# Tuning an antibody against a DUF2959 family protein

The surface this antibody covers on its target, a DUF2959 family protein from Verrucomicrobiota, is helical and strongly polar. Aspartates lie among lysines and arginines, so a binder has to place its charges and hydrogen bonds with care.

Target sequence: MKNTLLASLCVLALTGALPVRAQNSESLSIASDQADSMNKLDQLVGRAQKRLEYIMTNLNELTDGDDKNNSFDKFKDNLEDLQSIRDDIKDRVEKVRELQGRRIAAWTKEVSGMNDKEMRKLTNDQIDKAKADFDGLDKQMRDLGGDANDLTGLLLDLKKYFASSFSADSVNAAKERIEGAKKSAREMVSAADALRDTLYKNKKIVKGSATQ

Starting Fv: VH: EVQLQESGPSLVKPSQTLSLTCSVTGDSVSSDSWSWIRKFPGNKLEYMGYINKRGNTRYHPSLKSRISITRDTSKNQYYLQLNSVTTEDTATYYCARDSLDYWGQGTSVTVSS VL: DIVLTQSPATLSVTPGDSVSLSCRASQSVSYNLHWYQQKSHESPRLLIKWADTLESGIPSRFSGSGSGTDFTLSINSVETEDFGMYFCQQSTSPNLTFGGGTKLEIK

A model of the two together, with the target as the first chain:
Amino acid sequence: MKNTLLASLCVLALTGALPVRAQNSESLSIASDQADSMNKLDQLVGRAQKRLEYIMTNLNELTDGDDKNNSFDKFKDNLEDLQSIRDDIKDRVEKVRELQGRRIAAWTKEVSGMNDKEMRKLTNDQIDKAKADFDGLDKQMRDLGGDANDLTGLLLDLKKYFASSFSADSVNAAKERIEGAKKSAREMVSAADALRDTLYKNKKIVKGSATQ
Amino acid sequence: EVQLQESGPSLVKPSQTLSLTCSVTGDSVSSDSWSWIRKFPGNKLEYMGYINKRGNTRYHPSLKSRISITRDTSKNQYYLQLNSVTTEDTATYYCARDSLDYWGQGTSVTVSS
Amino acid sequence: DIVLTQSPATLSVTPGDSVSLSCRASQSVSYNLHWYQQKSHESPRLLIKWADTLESGIPSRFSGSGSGTDFTLSINSVETEDFGMYFCQQSTSPNLTFGGGTKLEIK
Repeated sequence: MKNTLLASLCVLALTGALPVRAQNSESLSIASDQADSMNKLDQLVGRAQKRLEYIMTNLNELTDGDDKNNSFDKFKDNLEDLQSIRDDIKDRVEKVRELQGRRIAAWTKEVSGMNDKEMRKLTNDQIDKAKADFDGLDKQMRDLGGDANDLTGLLLDLKKYFASSFSADSVNAAKERIEGAKKSAREMVSAADALRDTLYKNKKIVKGSATQ
Repeated sequence: EVQLQESGPSLVKPSQTLSLTCSVTGDSVSSDSWSWIRKFPGNKLEYMGYINKRGNTRYHPSLKSRISITRDTSKNQYYLQLNSVTTEDTATYYCARDSLDYWGQGTSVTVSS
Repeated sequence: DIVLTQSPATLSVTPGDSVSLSCRASQSVSYNLHWYQQKSHESPRLLIKWADTLESGIPSRFSGSGSGTDFTLSINSVETEDFGMYFCQQSTSPNLTFGGGTKLEIK
């Protein structure tokens, strides 16, 4: 750290520019927090995917399995876990958005303090790219959130239906809704994979900015 | 700086309830998730569970029937209650922030007749 | 539960040596693997998060690597204050688990 700062300052003094990274700027500190928060979000999404996979297995066993009471008990437990994870995801998404806004604001203020017009333009271009990258991630988070709300509603309705009337007949009567829920869950696991890939790429970009 | 401090009894009799308090400073209990971890003799660490910023909890399945984690946001504290303890619950108990980046100093609890 | 197996159980070294500590998971934990140091009569201290990210305030002689099931904590040029216990911890499962630890001791 100290040696890196000194080397950067010496090089920039000879060229007439200063590296923002070498001065531990506010935007770099927030970027580090943002990357960490994206890792926490990725972890939560992975946990939700796992619960969705278990729920699909439970639903398969309800229609095709021998021990339907056990399968329904597992379905209820996994749905409860999924709801808790969803709440944690919502809170983490808000934190990721908050950190993005704070990072961009701090970075914009830092740019306004630069004297070199070319370095200011280059840095503004970096800020614009960071905004665009986040807009893509944010759209994926909003879309997945909406789909998660729809699926959770259906799963909760299935839980209520079976809580009031649980038999081979009631399972058969709900067969199309069960198949629809499994289809939606499969699609959400895939969309969550795409979101996690975008999170990984975005956190690497954010972390790289913090080190430059 | 976030600081956590455990408090409670150091000796509990079998079949009784272990009750511990974590006092938090430098952060709000309502703004993060908070965990309990214990370390058994022999250096085995066990994650017990957490309470999140909405007040919802998740517990390790092996403890689910006997554990309760609660909070009091006005006191900036959260709590562990472990019912029906046995000598196998003898451990050092830690409170920690969600990411386990800040830990309390730990409190040693012995379960003995 | 995901089992984390640390090796060796004890590592005896002279200050100035460079060492590597191993953590192996019973199933993939992706990069959700973290390293802690615990000295006698102290609480655990986070060193490395997310497999390879150095926690703020931790000396740069510490580094982490690995993904999936095999992870390594490296200490370049061990200092006297580094002796103690080292634990890995996974967070892929909400049932967080820790390794059994590696004791780093003076030779």

Every structure and outcome here is computed rather than measured. Numbering runs sequentially along each chain, and binder residues are labelled VH or VL. Each step edits the baseline, the best design so far.

## Step 1: VL Ser91Phe and VL Leu96Pro

After VL Ser91Phe and Leu96Pro, the binder is predicted to hold the target far more loosely than the baseline does. In CDR-L3, VL Ser91 hydrogen-bonds to target Gln43 and makes a backbone hydrogen bond with Arg47, which VL Leu96 only grazes. The variant has no reliable placement, so it is dropped. Added bulk or a proline-distorted loop could be responsible.

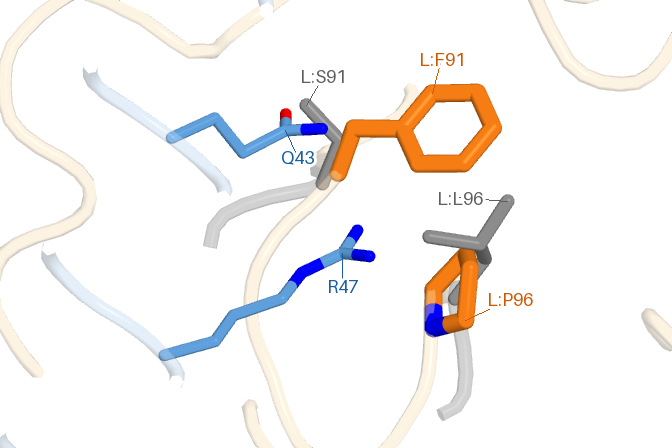
VL Ser91Phe and Leu96Pro are overlaid on the baseline pose, with old side chains gray, new ones orange, and target Gln43 and Arg47 blue. Each close-up shows one of several predicted models, with close polar atoms joined by dashes; some don't hold up in repeat predictions, and the text doesn't count them.

## Step 2: VL Trp50Thr

The modelled affinity of VL Trp50Thr comes out far behind the baseline. This CDR-L2 tryptophan hydrogen-bonds to target Asp36 and rests against Asn39, Lys40 and Gln43. With threonine, the binder adopts a different pose, making a backbone hydrogen bond with target Lys131. The large ring probably anchors the original pose, and it stays.

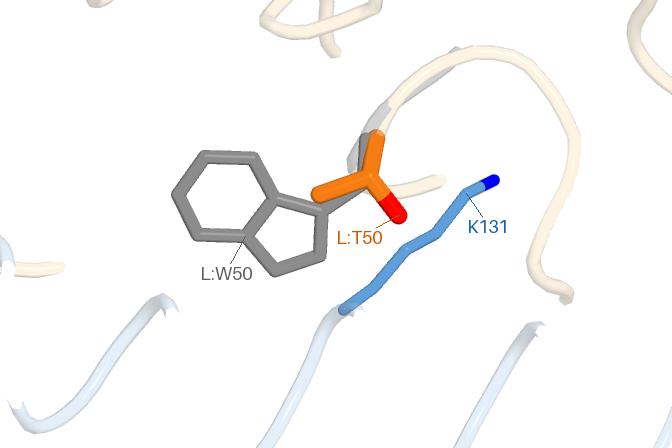
VL Trp50Thr appears with target Lys131, the old binder overlaid on the new pose.

## Step 3: VL Tyr31Ile and VL Trp50Tyr

If VL Tyr31Ile and Trp50Tyr are made, binding is expected to be much worse. VL Tyr31, in CDR-L1, hydrogen-bonds to target Asn39 and Asp42, which an isoleucine side chain cannot do. With the ring at VL 50 also shrinking, no convincing complex forms, and neither edit is kept.

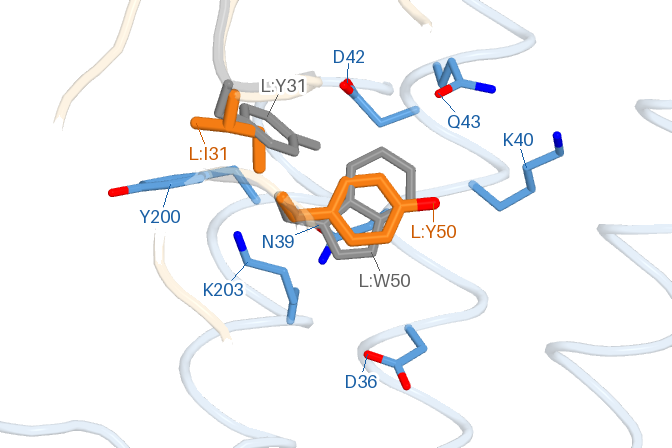
VL Trp50Tyr and Tyr31Ile appear with target Asp36, Asn39, Lys40, Asp42, Gln43, Tyr200 and Lys203.

## Step 4: VL Thr53Met and VL Ser91Ala

Summed up briefly, the prediction for VL Thr53Met with Ser91Ala is far worse. VL Thr53, in CDR-L2, hydrogen-bonds to target Lys207, as VL Ser91 does to Gln43. Each edit removes a hydroxyl, so either could explain why the pose becomes uncertain. The baseline stands.

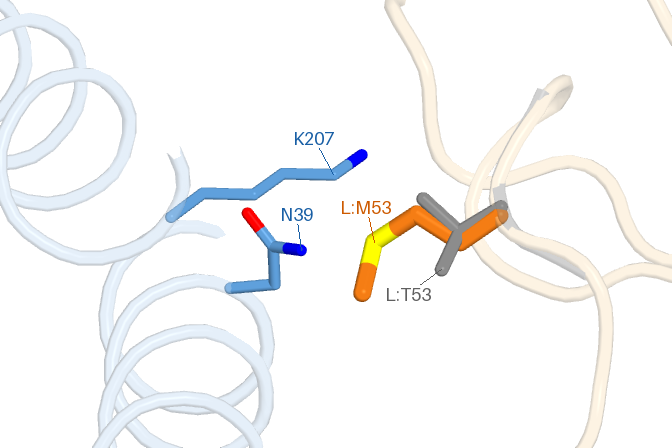
VL Thr53Met is overlaid on the baseline pose with target Asn39 and Lys207.

## Step 5: VH Tyr50Thr and VH Ser99Val

After VH Tyr50Thr and Ser99Val, the predicted grip is much looser than the baseline's. VH Tyr50 (CDR-H2) only brushes target Ser84 and Asp88, and VH Ser99 (CDR-H3) just reaches Lys40. Such faint contacts don't explain the loss of a dependable pose. Both edits are discarded.

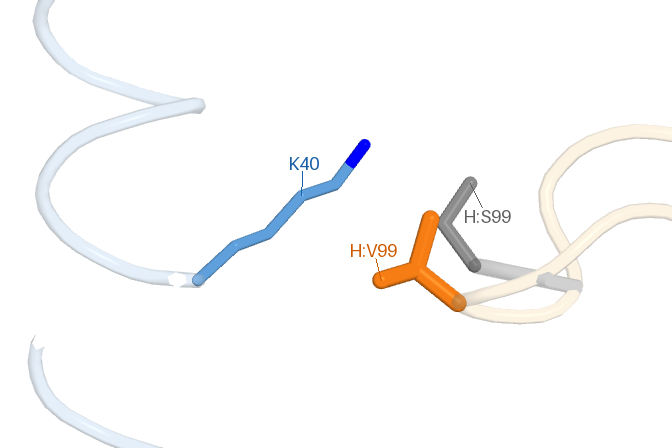
VH Ser99Val is overlaid on the baseline pose with target Lys40.

## Step 6: VH Lys53Arg and VH Asn56Asp

With VH Lys53Arg and Asn56Asp, computed affinity falls far behind. In CDR-H2, VH Lys53 skims target Asp91, while VH Asn56 has no consistent partner. The variant cannot be placed with confidence and is dropped. The nearby acidic surface might repel the new aspartate, though neither edit is tested alone.

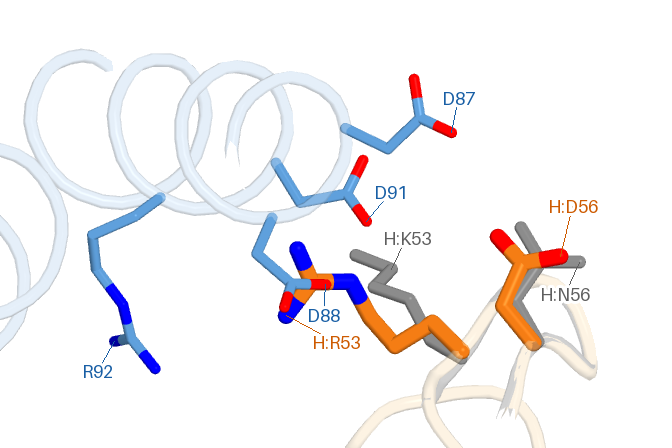
VH Lys53Arg and Asn56Asp are overlaid on the baseline pose with target Asp87, Asp88, Asp91 and Arg92.

## Step 7: VL Lys49His and VL Ser93Tyr

Make VL Lys49His and Ser93Tyr, and predicted binding gets far worse. VL Lys49, a framework residue, forms a salt bridge with target Asp36, while VL Ser93 in CDR-L3 grazes Arg47. Mostly neutral histidine would replace that charge poorly, though the tyrosine may also hurt. No clear pose emerges, and the baseline stays.

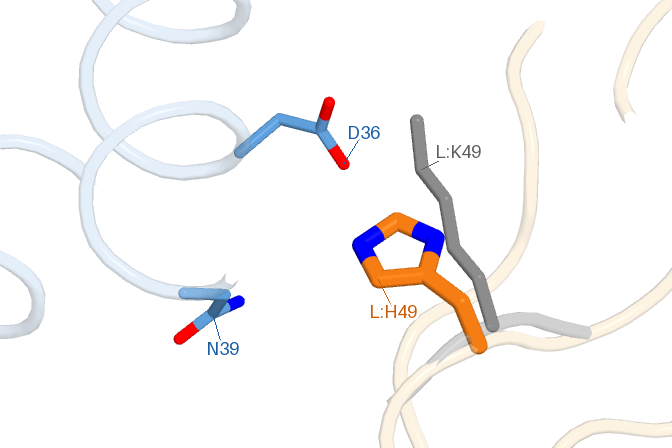
VL Lys49His is overlaid on the baseline pose with target Asp36 and Asn39.

## Step 8: VL Lys49Tyr

The computed verdict on VL Lys49Tyr is much worse. Replacing this lysine alone is enough to unsettle the pose, which suggests that its salt bridge to target Asp36 matters. Lysine is retained.

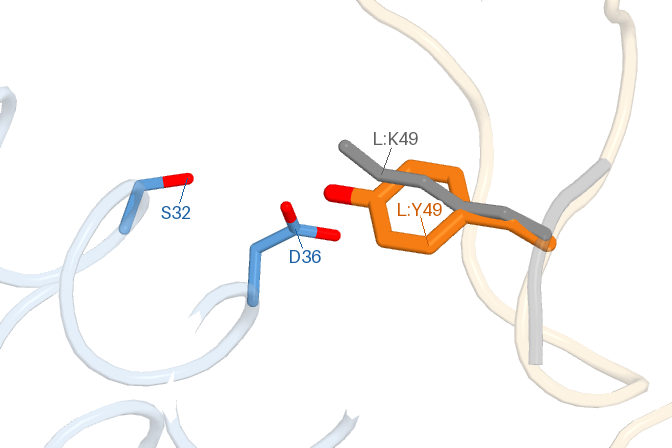
VL Lys49Tyr is overlaid on the baseline pose with target Ser32 and Asp36.

## Step 9: VL Ser91Val and VL Leu96Tyr

After VL Ser91Val and Leu96Tyr, the binder is expected to hold on far more loosely. Valine has no hydroxyl to offer target Gln43, and tyrosine adds bulk near Arg47. Either might account for the poorly defined complex, and both are set aside.

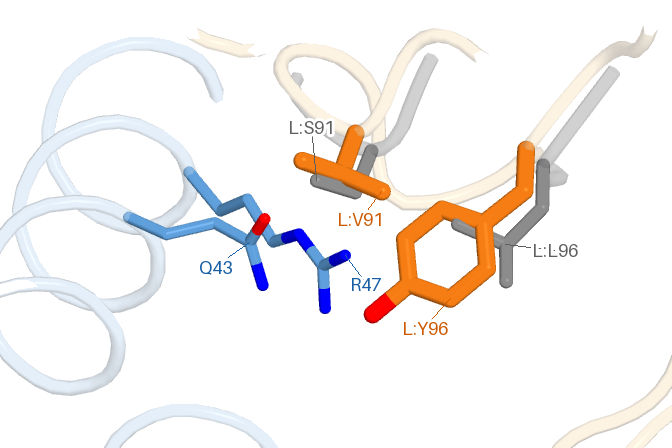
VL Ser91Val and Leu96Tyr are overlaid on the baseline pose with target Gln43 and Arg47.

## Step 10: VL Ser93Thr

The predicted affinity of VL Ser93Thr trails the baseline by a wide margin. The serine makes only glancing contact with target Arg47, yet an extra methyl group leaves no trustworthy pose. The contacts don't explain this, and the edit is dropped.

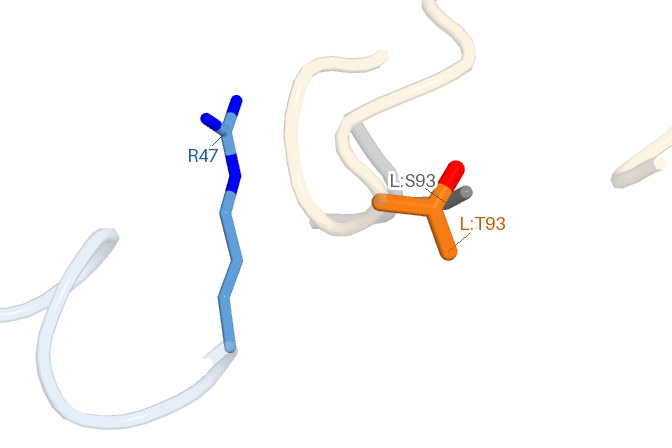
VL Ser93Thr appears with target Arg47.

## Step 11: VH Arg54Asn

If VH Arg54Asn is made, modelled binding is far worse. This CDR-H2 arginine lies against target Asp87 and forms a salt bridge with Asp91. Short, neutral asparagine probably cannot serve that acidic patch, and the variant finds no settled position. Arginine stays.

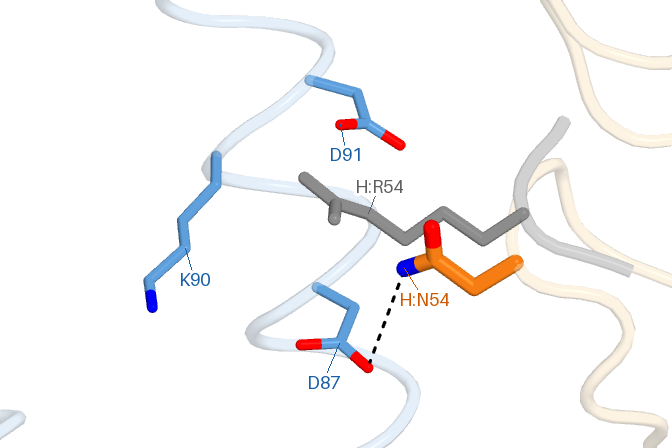
VH Arg54Asn appears with target Asp87, Lys90 and Asp91.

## Step 12: VH Tyr50Ser and VL Ser93Glu

In a word, the prediction for VH Tyr50Ser with VL Ser93Glu is better. Where VL Ser93 merely brushes target Arg47, glutamate forms a salt bridge with Lys50. VH Ser50 gives up the tyrosine's faint contacts and has no lasting partner. The new charge pair is a plausible cause, but the edits come together, so neither can claim the credit. Both enter the baseline.

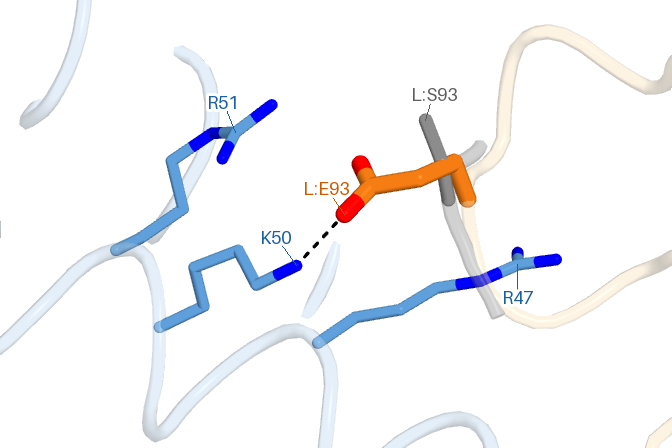
VL Ser93Glu appears with target Arg47, Lys50 and Arg51.

## Step 13: VL Asn32Tyr

After VL Asn32Tyr, the binder is predicted to hold the target more tightly than the new baseline does. The CDR-L1 asparagine hardly reaches target Gln43. Tyrosine rests against that residue and hydrogen-bonds to target Asp42 and Arg196, apparently because its ring carries a hydroxyl farther across the interface. The edit is carried forward.

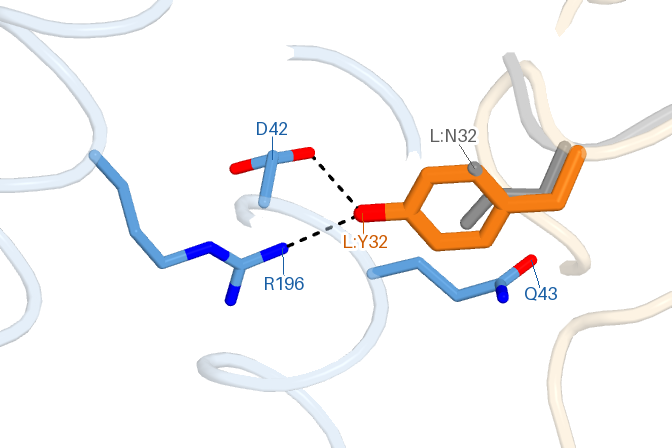
VL Asn32Tyr appears with target Asp42, Gln43 and Arg196.

## Step 14: VL Ser91His

The computed affinity of VL Ser91His comes out far behind. Like serine, histidine hydrogen-bonds with target Gln43 and Arg47, and it also leans on Arg47. Elsewhere, VL Tyr32 gains packing against target Asp42.

However, the salt bridges from VL Asp52 to target Lys207 and from VL Glu93 to target Lys50 vanish, as does VL Thr92's backbone hydrogen bond with target Arg47. VH Arg58 also ends up near the like-charged target Arg47. The larger residue seems to disturb its surroundings, and serine stays.

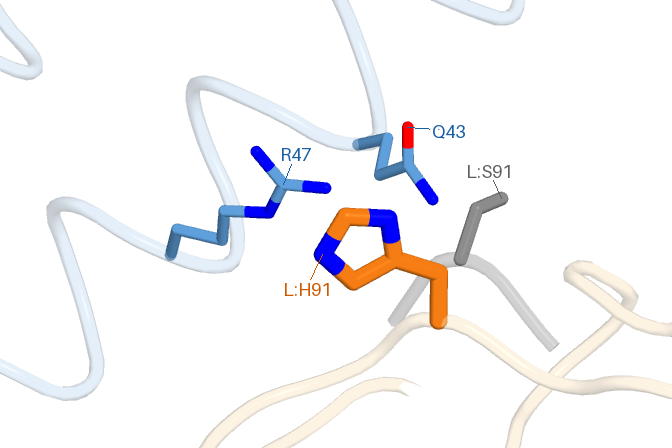
VL Ser91His appears with target Gln43 and Arg47.

## Step 15: VL Thr92Phe

With VL Thr92Phe, the binder is expected to bind worse. This CDR-L3 position trades its backbone hydrogen bond with target Arg47 for slight contact with Gln43 and Arg47, and VL Glu93 loses a salt bridge to target Arg51. The bulky ring may shift the loop, and it is not kept.

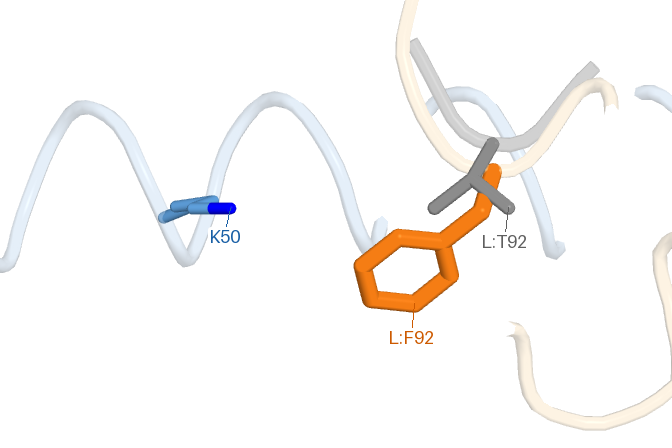
VL Thr92Phe appears with target Lys50.

## Step 16: VL Trp50Tyr

Put briefly, VL Trp50Tyr alone is predicted to be far worse. Tryptophan's contacts with target Asp36, Asn39, Lys40 and Gln43 give way to an uncertain pose. Since both threonine and tyrosine fall short, the indole's particular size and hydrogen-bond geometry probably matter. The baseline is unchanged.

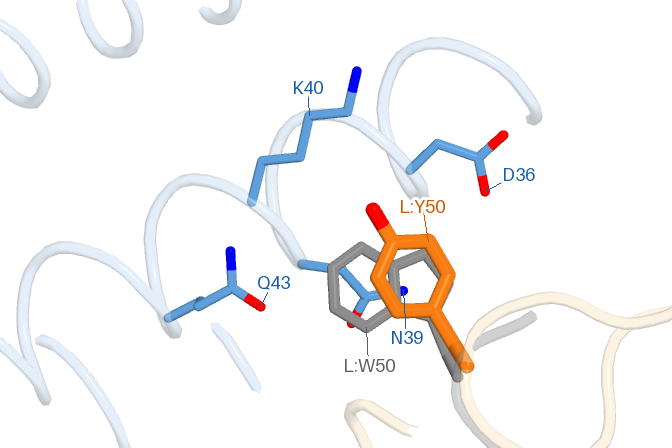
VL Trp50Tyr appears with target Asp36, Asn39, Lys40 and Gln43.

## What this target wants

The best design carries VH Tyr50Ser, VL Asn32Tyr and VL Ser93Glu. It is predicted to bind far better than the start, with a confidently modelled interface.

Final Fv: VH: EVQLQESGPSLVKPSQTLSLTCSVTGDSVSSDSWSWIRKFPGNKLEYMGSINKRGNTRYHPSLKSRISITRDTSKNQYYLQLNSVTTEDTATYYCARDSLDYWGQGTSVTVSS VL: DIVLTQSPATLSVTPGDSVSLSCRASQSVSYYLHWYQQKSHESPRLLIKWADTLESGIPSRFSGSGSGTDFTLSINSVETEDFGMYFCQQSTEPNLTFGGGTKLEIK

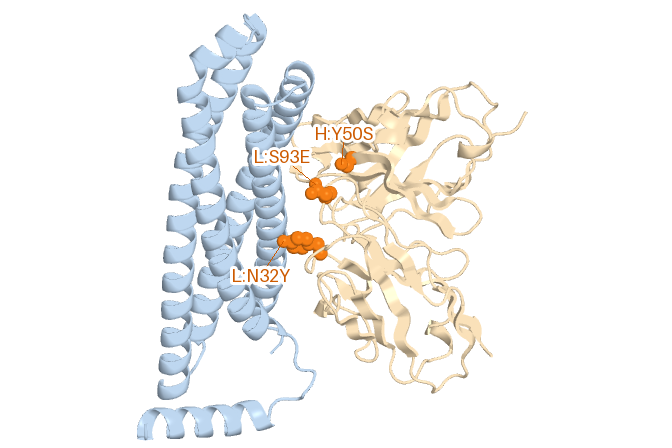
The final complex shows the target in pale blue, the binder in pale orange, and side chains changed from the start as orange spheres.

The predictions favor an interface carried mostly by VL. Aromatics that can hydrogen-bond, VL Trp50, Tyr31 and Tyr32, cover the target from Asp36 to Gln43. Small polar residues suit the neighbouring positions: VL Ser91 and Thr92 by target Gln43 and Arg47, and VL Thr53 by target Lys207.

Around that core, they favor complementary charges. VL Lys49 meets target Asp36, VH Arg54 meets target Asp91, VL Asp52 meets target Lys207, and VL Glu93 meets target Lys50 and Arg51.

They argue against shrinking VL Trp50, neutralizing VL Lys49 or VH Arg54, and putting rings at VL 91 or 92. As VL Ser93Thr shows, even a conservative edit at a lightly engaged position can carry a large predicted cost.